Sequence changes in a minibinder against a DUF6998 domain protein

The target was a DUF6998 domain-containing protein from Atopobiaceae.

Target sequence: MYELTGRLEKMYPGRHFTPDGHLVGSIGEVFAAERYGISLFRADYETHDGKAPDGRLVQIKATQRRAIAISSEPDYLLVLSIDDRGQLAEVYNGPGRPAWQLVSGRKRPKTGQYQVSLARLRRLNEDVLPEERIPPVA

Starting binder sequence: QQYQGLPEESQLPKYLQEKLRRIFREFEERAQEAMKEFPGNEEMRELLKQVEEAMKRGDFREQHRGFVQFNKALREAEAEAAAQ

Modelled complex:
Amino acid sequence: MYELTGRLEKMYPGRHFTPDGHLVGSIGEVFAAERYGISLFRADYETHDGKAPDGRLVQIKATQRRAIAISSEPDYLLVLSIDDRGQLAEVYNGPGRPAWQLVSGRKRPKTGQYQVSLARLRRLNEDVLPEERIPPVA
Amino acid sequence: QQYQGLPEESQLPKYLQEKLRRIFREFEERAQEAMKEFPGNEEMRELLKQVEEAMKRGDFREQHRGFVQFNKALREAEAEAAAQ
Repeated sequence: MYELTGRLEKMYPGRHFTPDGHLVGSIGEVFAAERYGISLFRADYETHDGKAPDGRLVQIKATQRRAIAISSEPDYLLVLSIDDRGQLAEVYNGPGRPAWQLVSGRKRPKTGQYQVSLARLRRLNEDVLPEERIPPVA
Repeated sequence: QQYQGLPEESQLPKYLQEKLRRIFREFEERAQEAMKEFPGNEEMRELLKQVEEAMKRGDFREQHRGFVQFNKALREAEAEAAAQ
């Protein structure tokens, strides 16, 4: 698989293989399971990544970059940034609808993936009420 | 809310420990492939060495730190190559 990825990059100059997105997301899920008590689903066709102890369904996004992608409205959304030292920070912790409303008026991208900047999510997070947040357990 | 990083191994249930070990093994394999594309990149080589040493110690926090820095160095190397 890796040899094929390198060959594709030579065939399509300017496109770069970035192997970190899948693994970064997986690290975010492990962190969220421990810190927030989220029980992770095993099936990859679930809309949500897991369930909080109180039953809330949560989509988890973790990134080293400046934006995340969403494809549909989750019940609850947890977005974590990861800095250059591996430290994590909450960018958004709350209901999914306000975050989805940032993008739902746009023309649908070919991929179905709408980009949302972390800066916009941080501003939106300021409006989340304390009872709307998924509380940490650890 | 800001966190220091991944929990220590002893703070994680066994199934999450096993999941993290699989994640970092996969990272090591992909990083070794990236080193074939950028064999002269000393920063990437040193970072991968640091991750591998952390893997031997079972130090998840240091594995993750090196993972993050390696990914940044790789993106920079790819951007430099694309500019040529």

All structures and binding effects described here were predicted by computation, and none was measured in a laboratory.

The binder changes p.Gln11Trp and p.Glu78Arg seemed to hurt predicted binding severely. Loop residue Gln11 had only grazed target Glu34, and Glu78 in helix 3 had grazed target His16 and Thr18. The variant could not be placed reliably on the target, a result these marginal contacts did not explain. The starting sequence remained the working design.

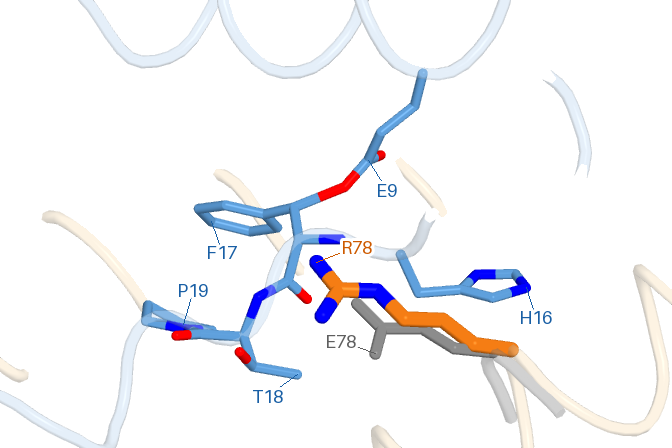
The p.Glu78Arg change, overlaid on the earlier pose near target His16, Phe17 and Thr18, with the old side chain gray, the new one orange and target residues blue. In every panel, a dashed line is a polar contact in that particular model; the text counts only contacts that most of the models share.

Together, p.Leu16Glu and p.Glu26Gln were highly unfavorable for predicted binding. In binder helix 1, Leu16 had rested against target Val30 and Ala33, and Glu26 against target Leu23. No dependable complex emerged. Placing a carboxylate against a nonpolar patch was a plausible cause, although neither change was tested alone.

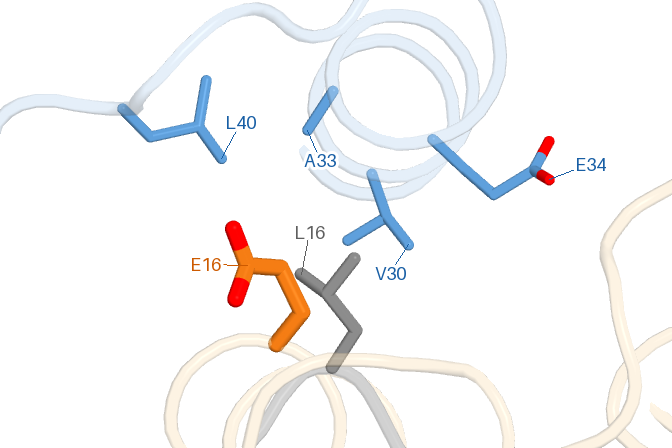
The p.Leu16Glu change beside target Val30, Ala33, Glu34 and Leu40.

Applied to the working design, p.Gly5Asp, p.Phe24Gln, p.His64Tyr and p.Val68Pro were predicted to be very detrimental to binding. The binding mode became uncertain. Binder Phe24 and His64 had both covered target Ile27, and His64 had also hydrogen-bonded to the backbone of target Gly86, while binder Gly5 made only faint contacts. Binder Val68 had met target Gln64 and Asp84, and a proline there may have distorted helix 3.

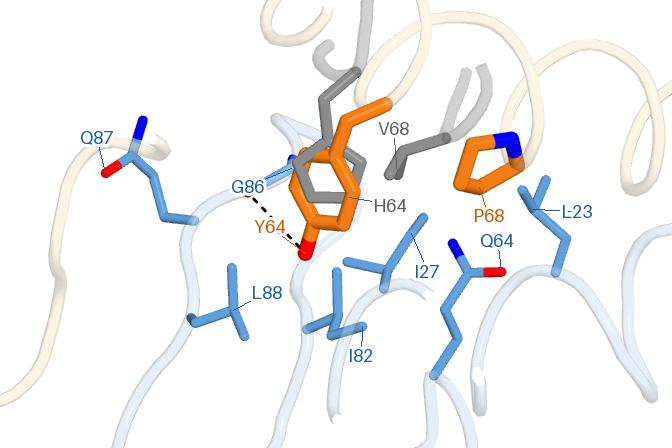
The p.His64Tyr and p.Val68Pro changes near target Ile27, Gln64, Ile82 and Gly86.

Carrying p.Gln4Tyr, p.Phe27Pro, p.Arg30Lys and p.Glu78Asp, the binder was expected to bind far more weakly than the working design. All four original residues had lain at the fringe of the interface, yet the variant found no well-defined position. A proline within helix 1 could have damaged the fold, but the other changes could not be excluded.

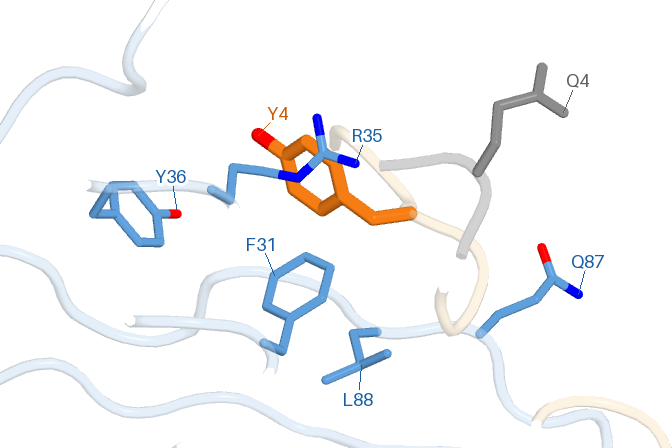
The p.Gln4Tyr change near target Phe31, Arg35 and Leu88.

The variant with p.Lys19Gln and p.Glu78Asp showed a large loss of predicted affinity. The long side chain of binder Lys19 had lain across target Val30 and Leu40, which glutamine scarcely reached, and binder Asp78 made no lasting contact. Binder Leu16 gained contact with target Glu34, but binder Leu6 and Ile23 lost their packing against target Ile27 and Leu23, respectively. The shorter side chains may have loosened the hydrophobic fit.

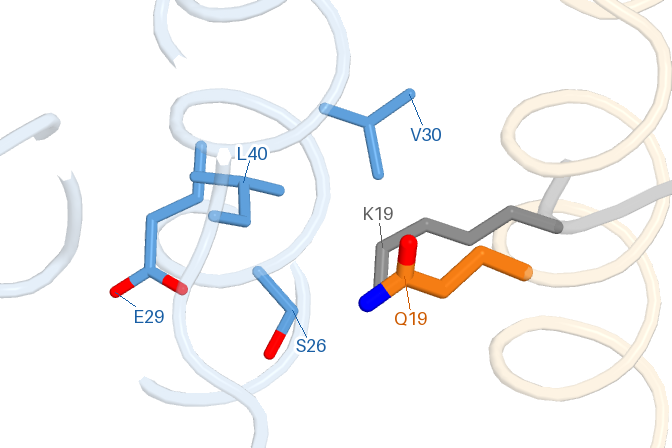
The p.Lys19Gln change beside target Val30 and Leu40.

The changes p.Gln11Glu and p.Lys72Arg seemed to help predicted binding. Binder Glu11 skimmed target Glu34 as glutamine had. In helix 3, Arg72 still lay against target Asp84 but lacked the salt bridge made by lysine, and binder His64 lost contact with target Ile27. The contacts therefore did not account for the gain. Both changes entered the working design.

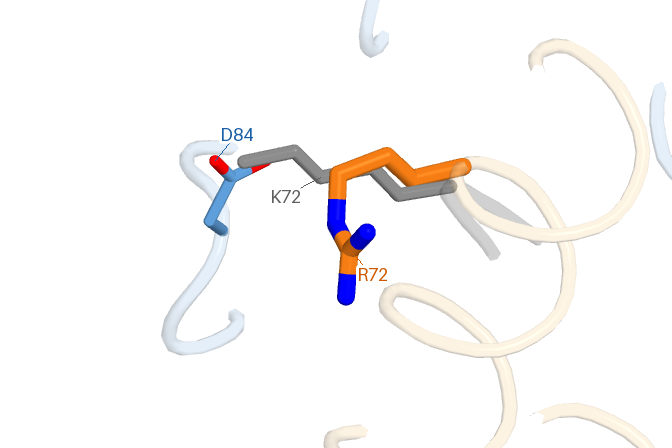
The p.Lys72Arg change beside target Asp84.

The pair p.Arg30Leu and p.Arg75Asn was unfavorable for predicted binding and was not retained. Leu30 in binder helix 1 packed against target Phe17, which arginine had only brushed. In helix 3, however, Asn75 gave up a salt bridge to target Asp20 and most contact with target Arg65. These losses may have outweighed both the new packing and the relief of repulsion between the arginines.

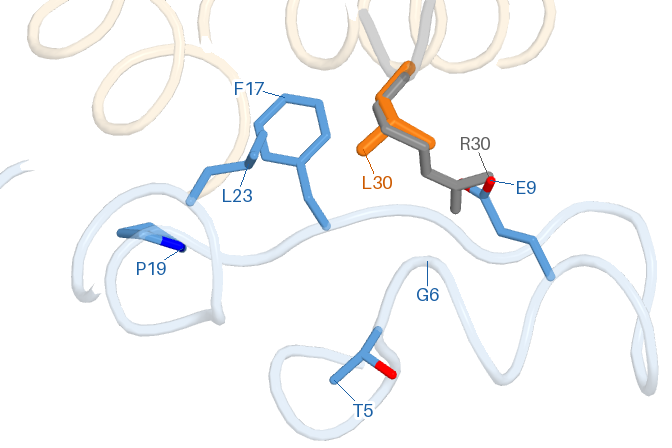
The p.Arg30Leu change near target Phe17, Pro19 and Leu23.

Introduced together, p.Gln4Trp, p.Pro13Tyr, p.Lys19Tyr and p.Val68Gln were predicted to be strongly detrimental, leaving no credible bound arrangement. In the working design, binder Gln4 now lay against target Phe31, hydrogen-bonded to target Arg35 and paired its backbone with target Leu88. Binder Lys19 and Val68 were also interface residues, whereas Pro13 was not. Larger side chains may have crowded several sites at once.

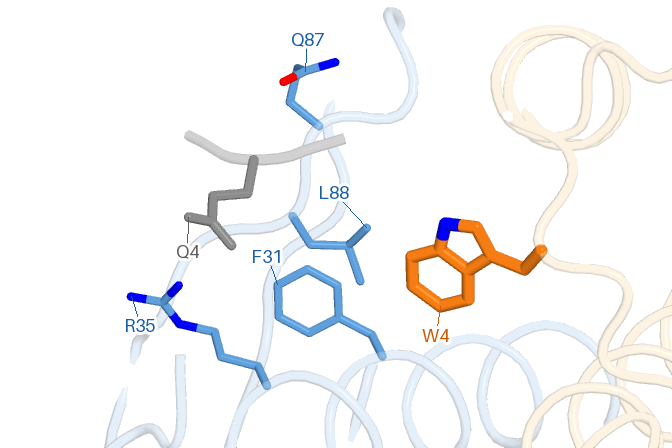
The p.Gln4Trp change, overlaid on the earlier pose near target Phe31, Arg35 and Leu88.

With p.Gln1Tyr and p.Gln4Arg, the binder was modelled as much weaker than the working design, and its placement was unresolved. Binder Gln1 had made only glancing contact with target Ala89 and Glu90. Position 4 was the likelier source of the loss, since arginine there would have brought a positive charge close to target Arg35 in place of a hydrogen-bonding amide.

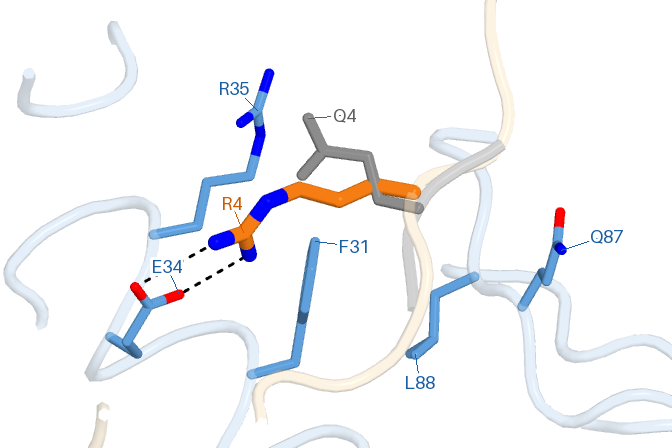
The p.Gln4Arg change near target Phe31, Arg35 and Leu88.

The variant combining p.Gln1Met, p.Glu33Leu, p.Asn71Tyr and p.Arg75Asn gave a steep fall in predicted affinity, with no trustworthy model of the complex. Binder Gln1 and Glu33 had made little or no contact. Binder Asn71 had hydrogen-bonded to target Gln64 and, like binder Arg75, engaged target Asp20. Disruption of this polar cluster on helix 3 was a reasonable explanation.

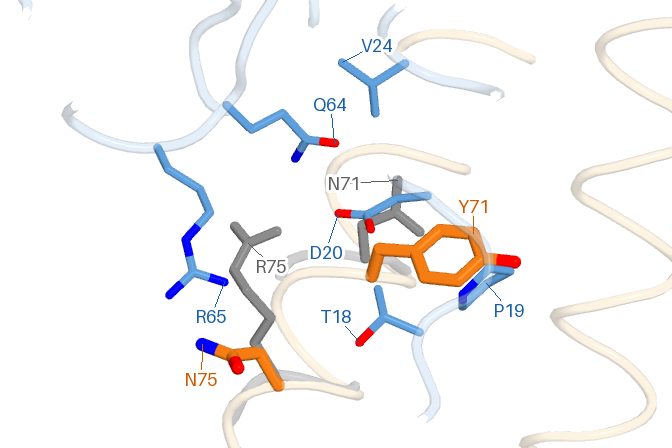
The p.Asn71Tyr and p.Arg75Asn changes, overlaid on the earlier pose near target Asp20, Gln64 and Arg65.

The changes p.Leu16Lys and p.Arg30Glu appeared to hurt predicted binding badly, and the binder could not be docked convincingly. Binder Leu16 had covered target Val30, Ala33 and Glu34, while binder Arg30 merely bordered target Phe17. Charges of both signs at position 16 had now accompanied large losses, suggesting a need for a nonpolar side chain there.

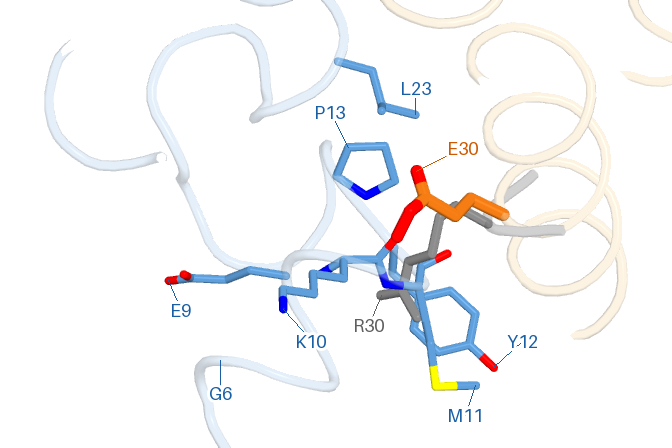
The p.Arg30Glu change near target Glu9, Lys10 and Leu23.

The pair p.Leu6Phe and p.Arg30Glu was favorable for predicted binding. In the binder's N-terminal loop, Leu6 had packed only against target Ile27, whereas phenylalanine also reached target Phe31 and Leu88, apparently filling this hydrophobic surface better. Binder Glu30 lightly touched target His22 and Leu23, and binder Val68 gained contact with target Ile82. Both changes were carried forward, and the tolerance of Glu30 further implicated Lys16 in the preceding loss.

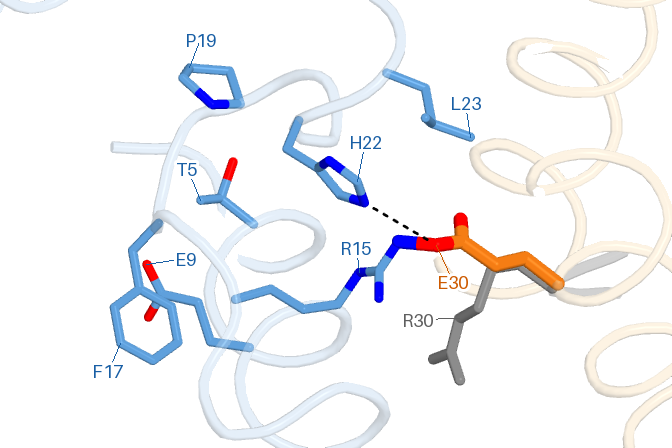
The p.Arg30Glu change near target Phe17, His22 and Leu23.

Applied to this updated binder, p.Tyr3Ile and p.Glu30Trp were predicted to be detrimental and were discarded. Binder Tyr3 had spanned target Asp83, Gln87 and Ala89, but isoleucine kept only Gln87. Binder Trp30 packed against target Leu8 and Phe17, and binder Glu37 formed a salt bridge with target Arg7, while binder Glu26 lost its hydrogen bond to target His22. The new contacts apparently did not compensate for those lost.

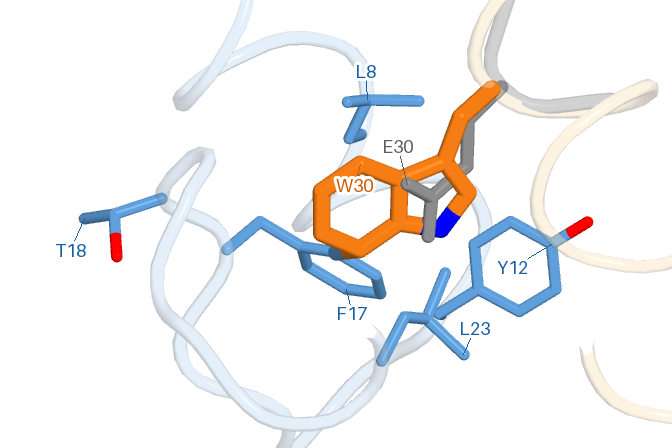
The p.Glu30Trp change near target Leu8 and Phe17, with the previous binder overlaid on the new pose.

Carrying p.Gln69Arg and p.Leu74Gln, both in helix 3, the binder was expected to bind about as well as the working design. Binder Arg69 preserved the hydrogen bond from glutamine to the backbone of target Asp84, and neither residue at binder position 74 made a persistent contact. The working design was left unchanged.

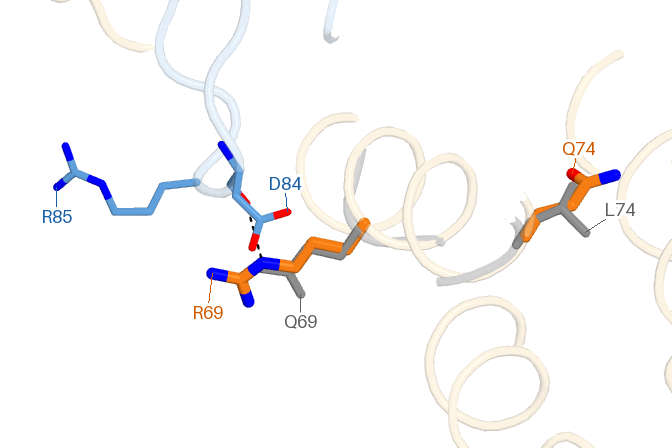
The p.Gln69Arg and p.Leu74Gln changes near target Asp84 and Arg85.

The variant with p.Gln4Leu, p.Gly5Gln, p.Gln69Arg and p.Leu74Gln gave a gain in predicted affinity, and all four changes were kept. Binder Leu4 lost the hydrogen bond to target Arg35 but still packed against it and Phe31, retained backbone pairing with target Leu88 and added packing against that residue. Binder Gln5 remained peripheral. Binder Pro7 and Leu16 gained contact with target Phe31 and Glu34, respectively, while binder Tyr3 withdrew from target Asp83 and Ala89. Because the helix 3 pair had been neutral, the benefit probably arose in the loop, perhaps from the better nonpolar fit of leucine.

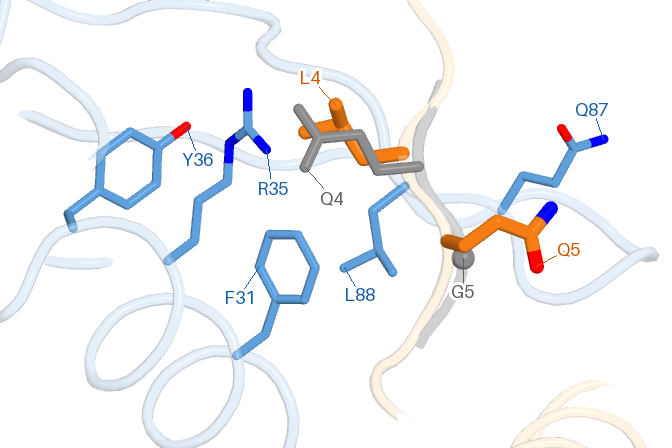
The p.Gln4Leu and p.Gly5Gln changes near target Phe31, Arg35 and Leu88.

The changes p.Leu4Asn and p.Pro7Ile seemed to hurt predicted binding greatly, and no stable binding mode was identified. Both original binder residues had rested on target Phe31. Asparagine may have been too short to cover the surface reached by leucine or glutamine, and removing proline may have made the loop more flexible.

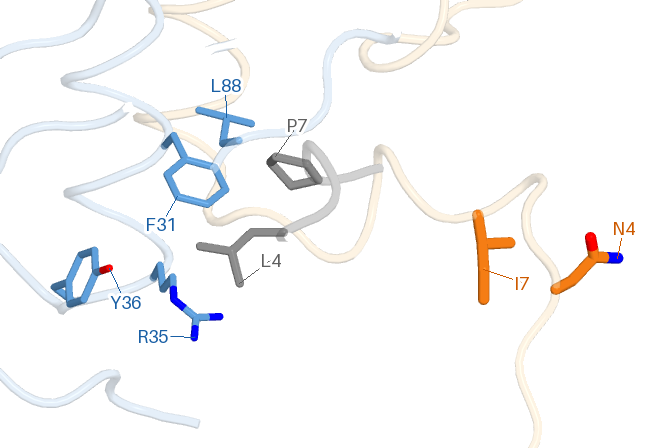
The p.Leu4Asn and p.Pro7Ile changes, overlaid on the earlier pose near target Phe31, Arg35 and Leu88.

The pair p.Leu20Gly and p.Arg65Lys was roughly neutral for predicted binding and was not adopted. Gly20 in binder helix 1 vacated target Val30, and Lys65 in helix 3 lost the hydrogen bond to the backbone of target Arg85. Binder Phe6 and Leu12 gained contact with Val30, possibly compensating, although binder Phe6, Pro7 and His64 lost contact with target Leu88, Phe31 and Ile82, respectively.

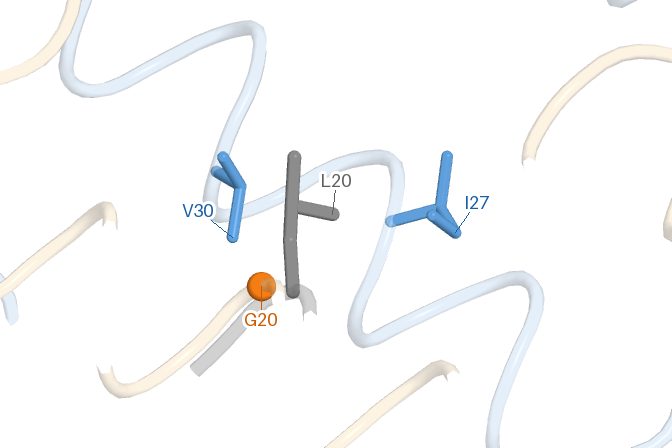
The p.Leu20Gly change beside target Ile27 and Val30.

Applied together, p.Gln2Glu and p.Glu78Gln were predicted to have little effect on binding, so the working design stood. Binder position 2 remained only loosely associated with target Leu88 and Ala89, and position 78 switched from target Phe17 to His16. Exchanging amide and acid appeared to be tolerated at these edges.

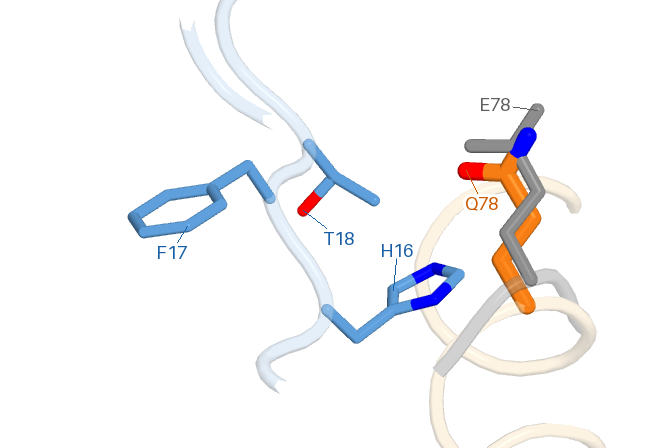
The p.Glu78Gln change near target His16, Phe17 and Thr18.

With p.Phe24Leu and p.Arg75Phe, the binder was predicted to be weaker than the working design. The smaller Leu24 hardly reached target Ile27, and binder Leu20 and His64 lost packing against target Val30 and Ile82, respectively. Binder Phe75 kept contact with target Arg65 while removing the neighboring positive charge. Reduced hydrophobic packing was thus the likelier cause, and neither change was kept.

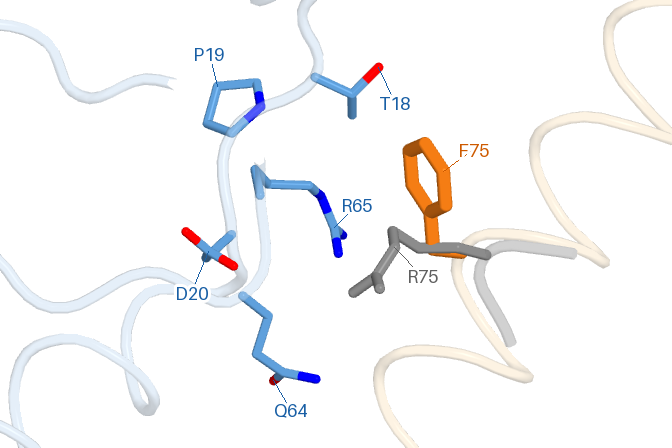
The p.Arg75Phe change near target Asp20, Gln64 and Arg65.

The best design overall carried p.Gln4Leu, p.Gly5Gln, p.Leu6Phe, p.Gln11Glu, p.Arg30Glu, p.Gln69Arg, p.Lys72Arg and p.Leu74Gln. It was predicted to bind far better than the starting binder, with a confidently modelled interface.

Final binder sequence: QQYLQFPEESELPKYLQEKLRRIFREFEEEAQEAMKEFPGNEEMRELLKQVEEAMKRGDFREQHRGFVRFNRAQREAEAEAAAQ

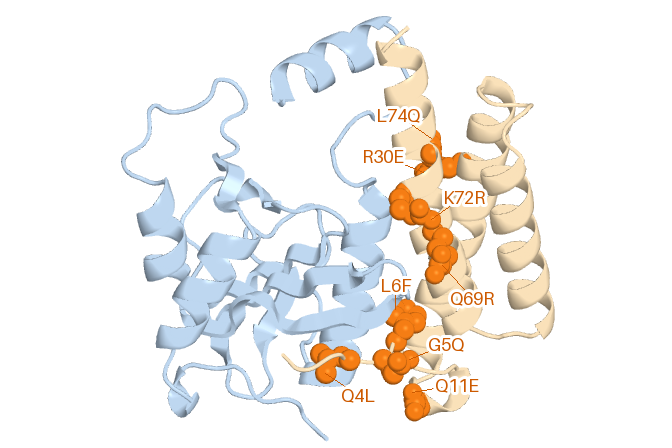
The final complex, with the target pale blue, the binder pale orange and side chains that differ from the start shown as orange spheres.

The predictions favored broad nonpolar coverage of target Leu23, Ile27, Val30, Phe31 and Leu88. In the binder loop, this meant leucine at position 4, with its backbone paired to Leu88, alongside Phe6 and Pro7. Helix 1 contributed hydrophobic Leu16, Ile23 and Phe24 and the long side chain of Lys19, and helix 3 contributed Phe67 and Val68.

Polar contacts bordered this surface in the final model. Binder Glu26 and Glu30 hydrogen-bonded to target His22, binder His64 to the backbone of target Gly86, and binder Asn71 to target Gln64. Target Asp84 accepted a backbone hydrogen bond from binder Arg69 and a salt bridge from binder Arg72. Binder positions 2, 20, 65, 69 and 74 tolerated the replacements tried.

The predictions disfavored variants with a charge at binder position 16, an aromatic, positive or short polar residue at position 4, smaller residues at position 24, proline within a helix, or loss of Lys19 or Arg75. Because changes were always made in combination, these preferences remained inferences about individual positions.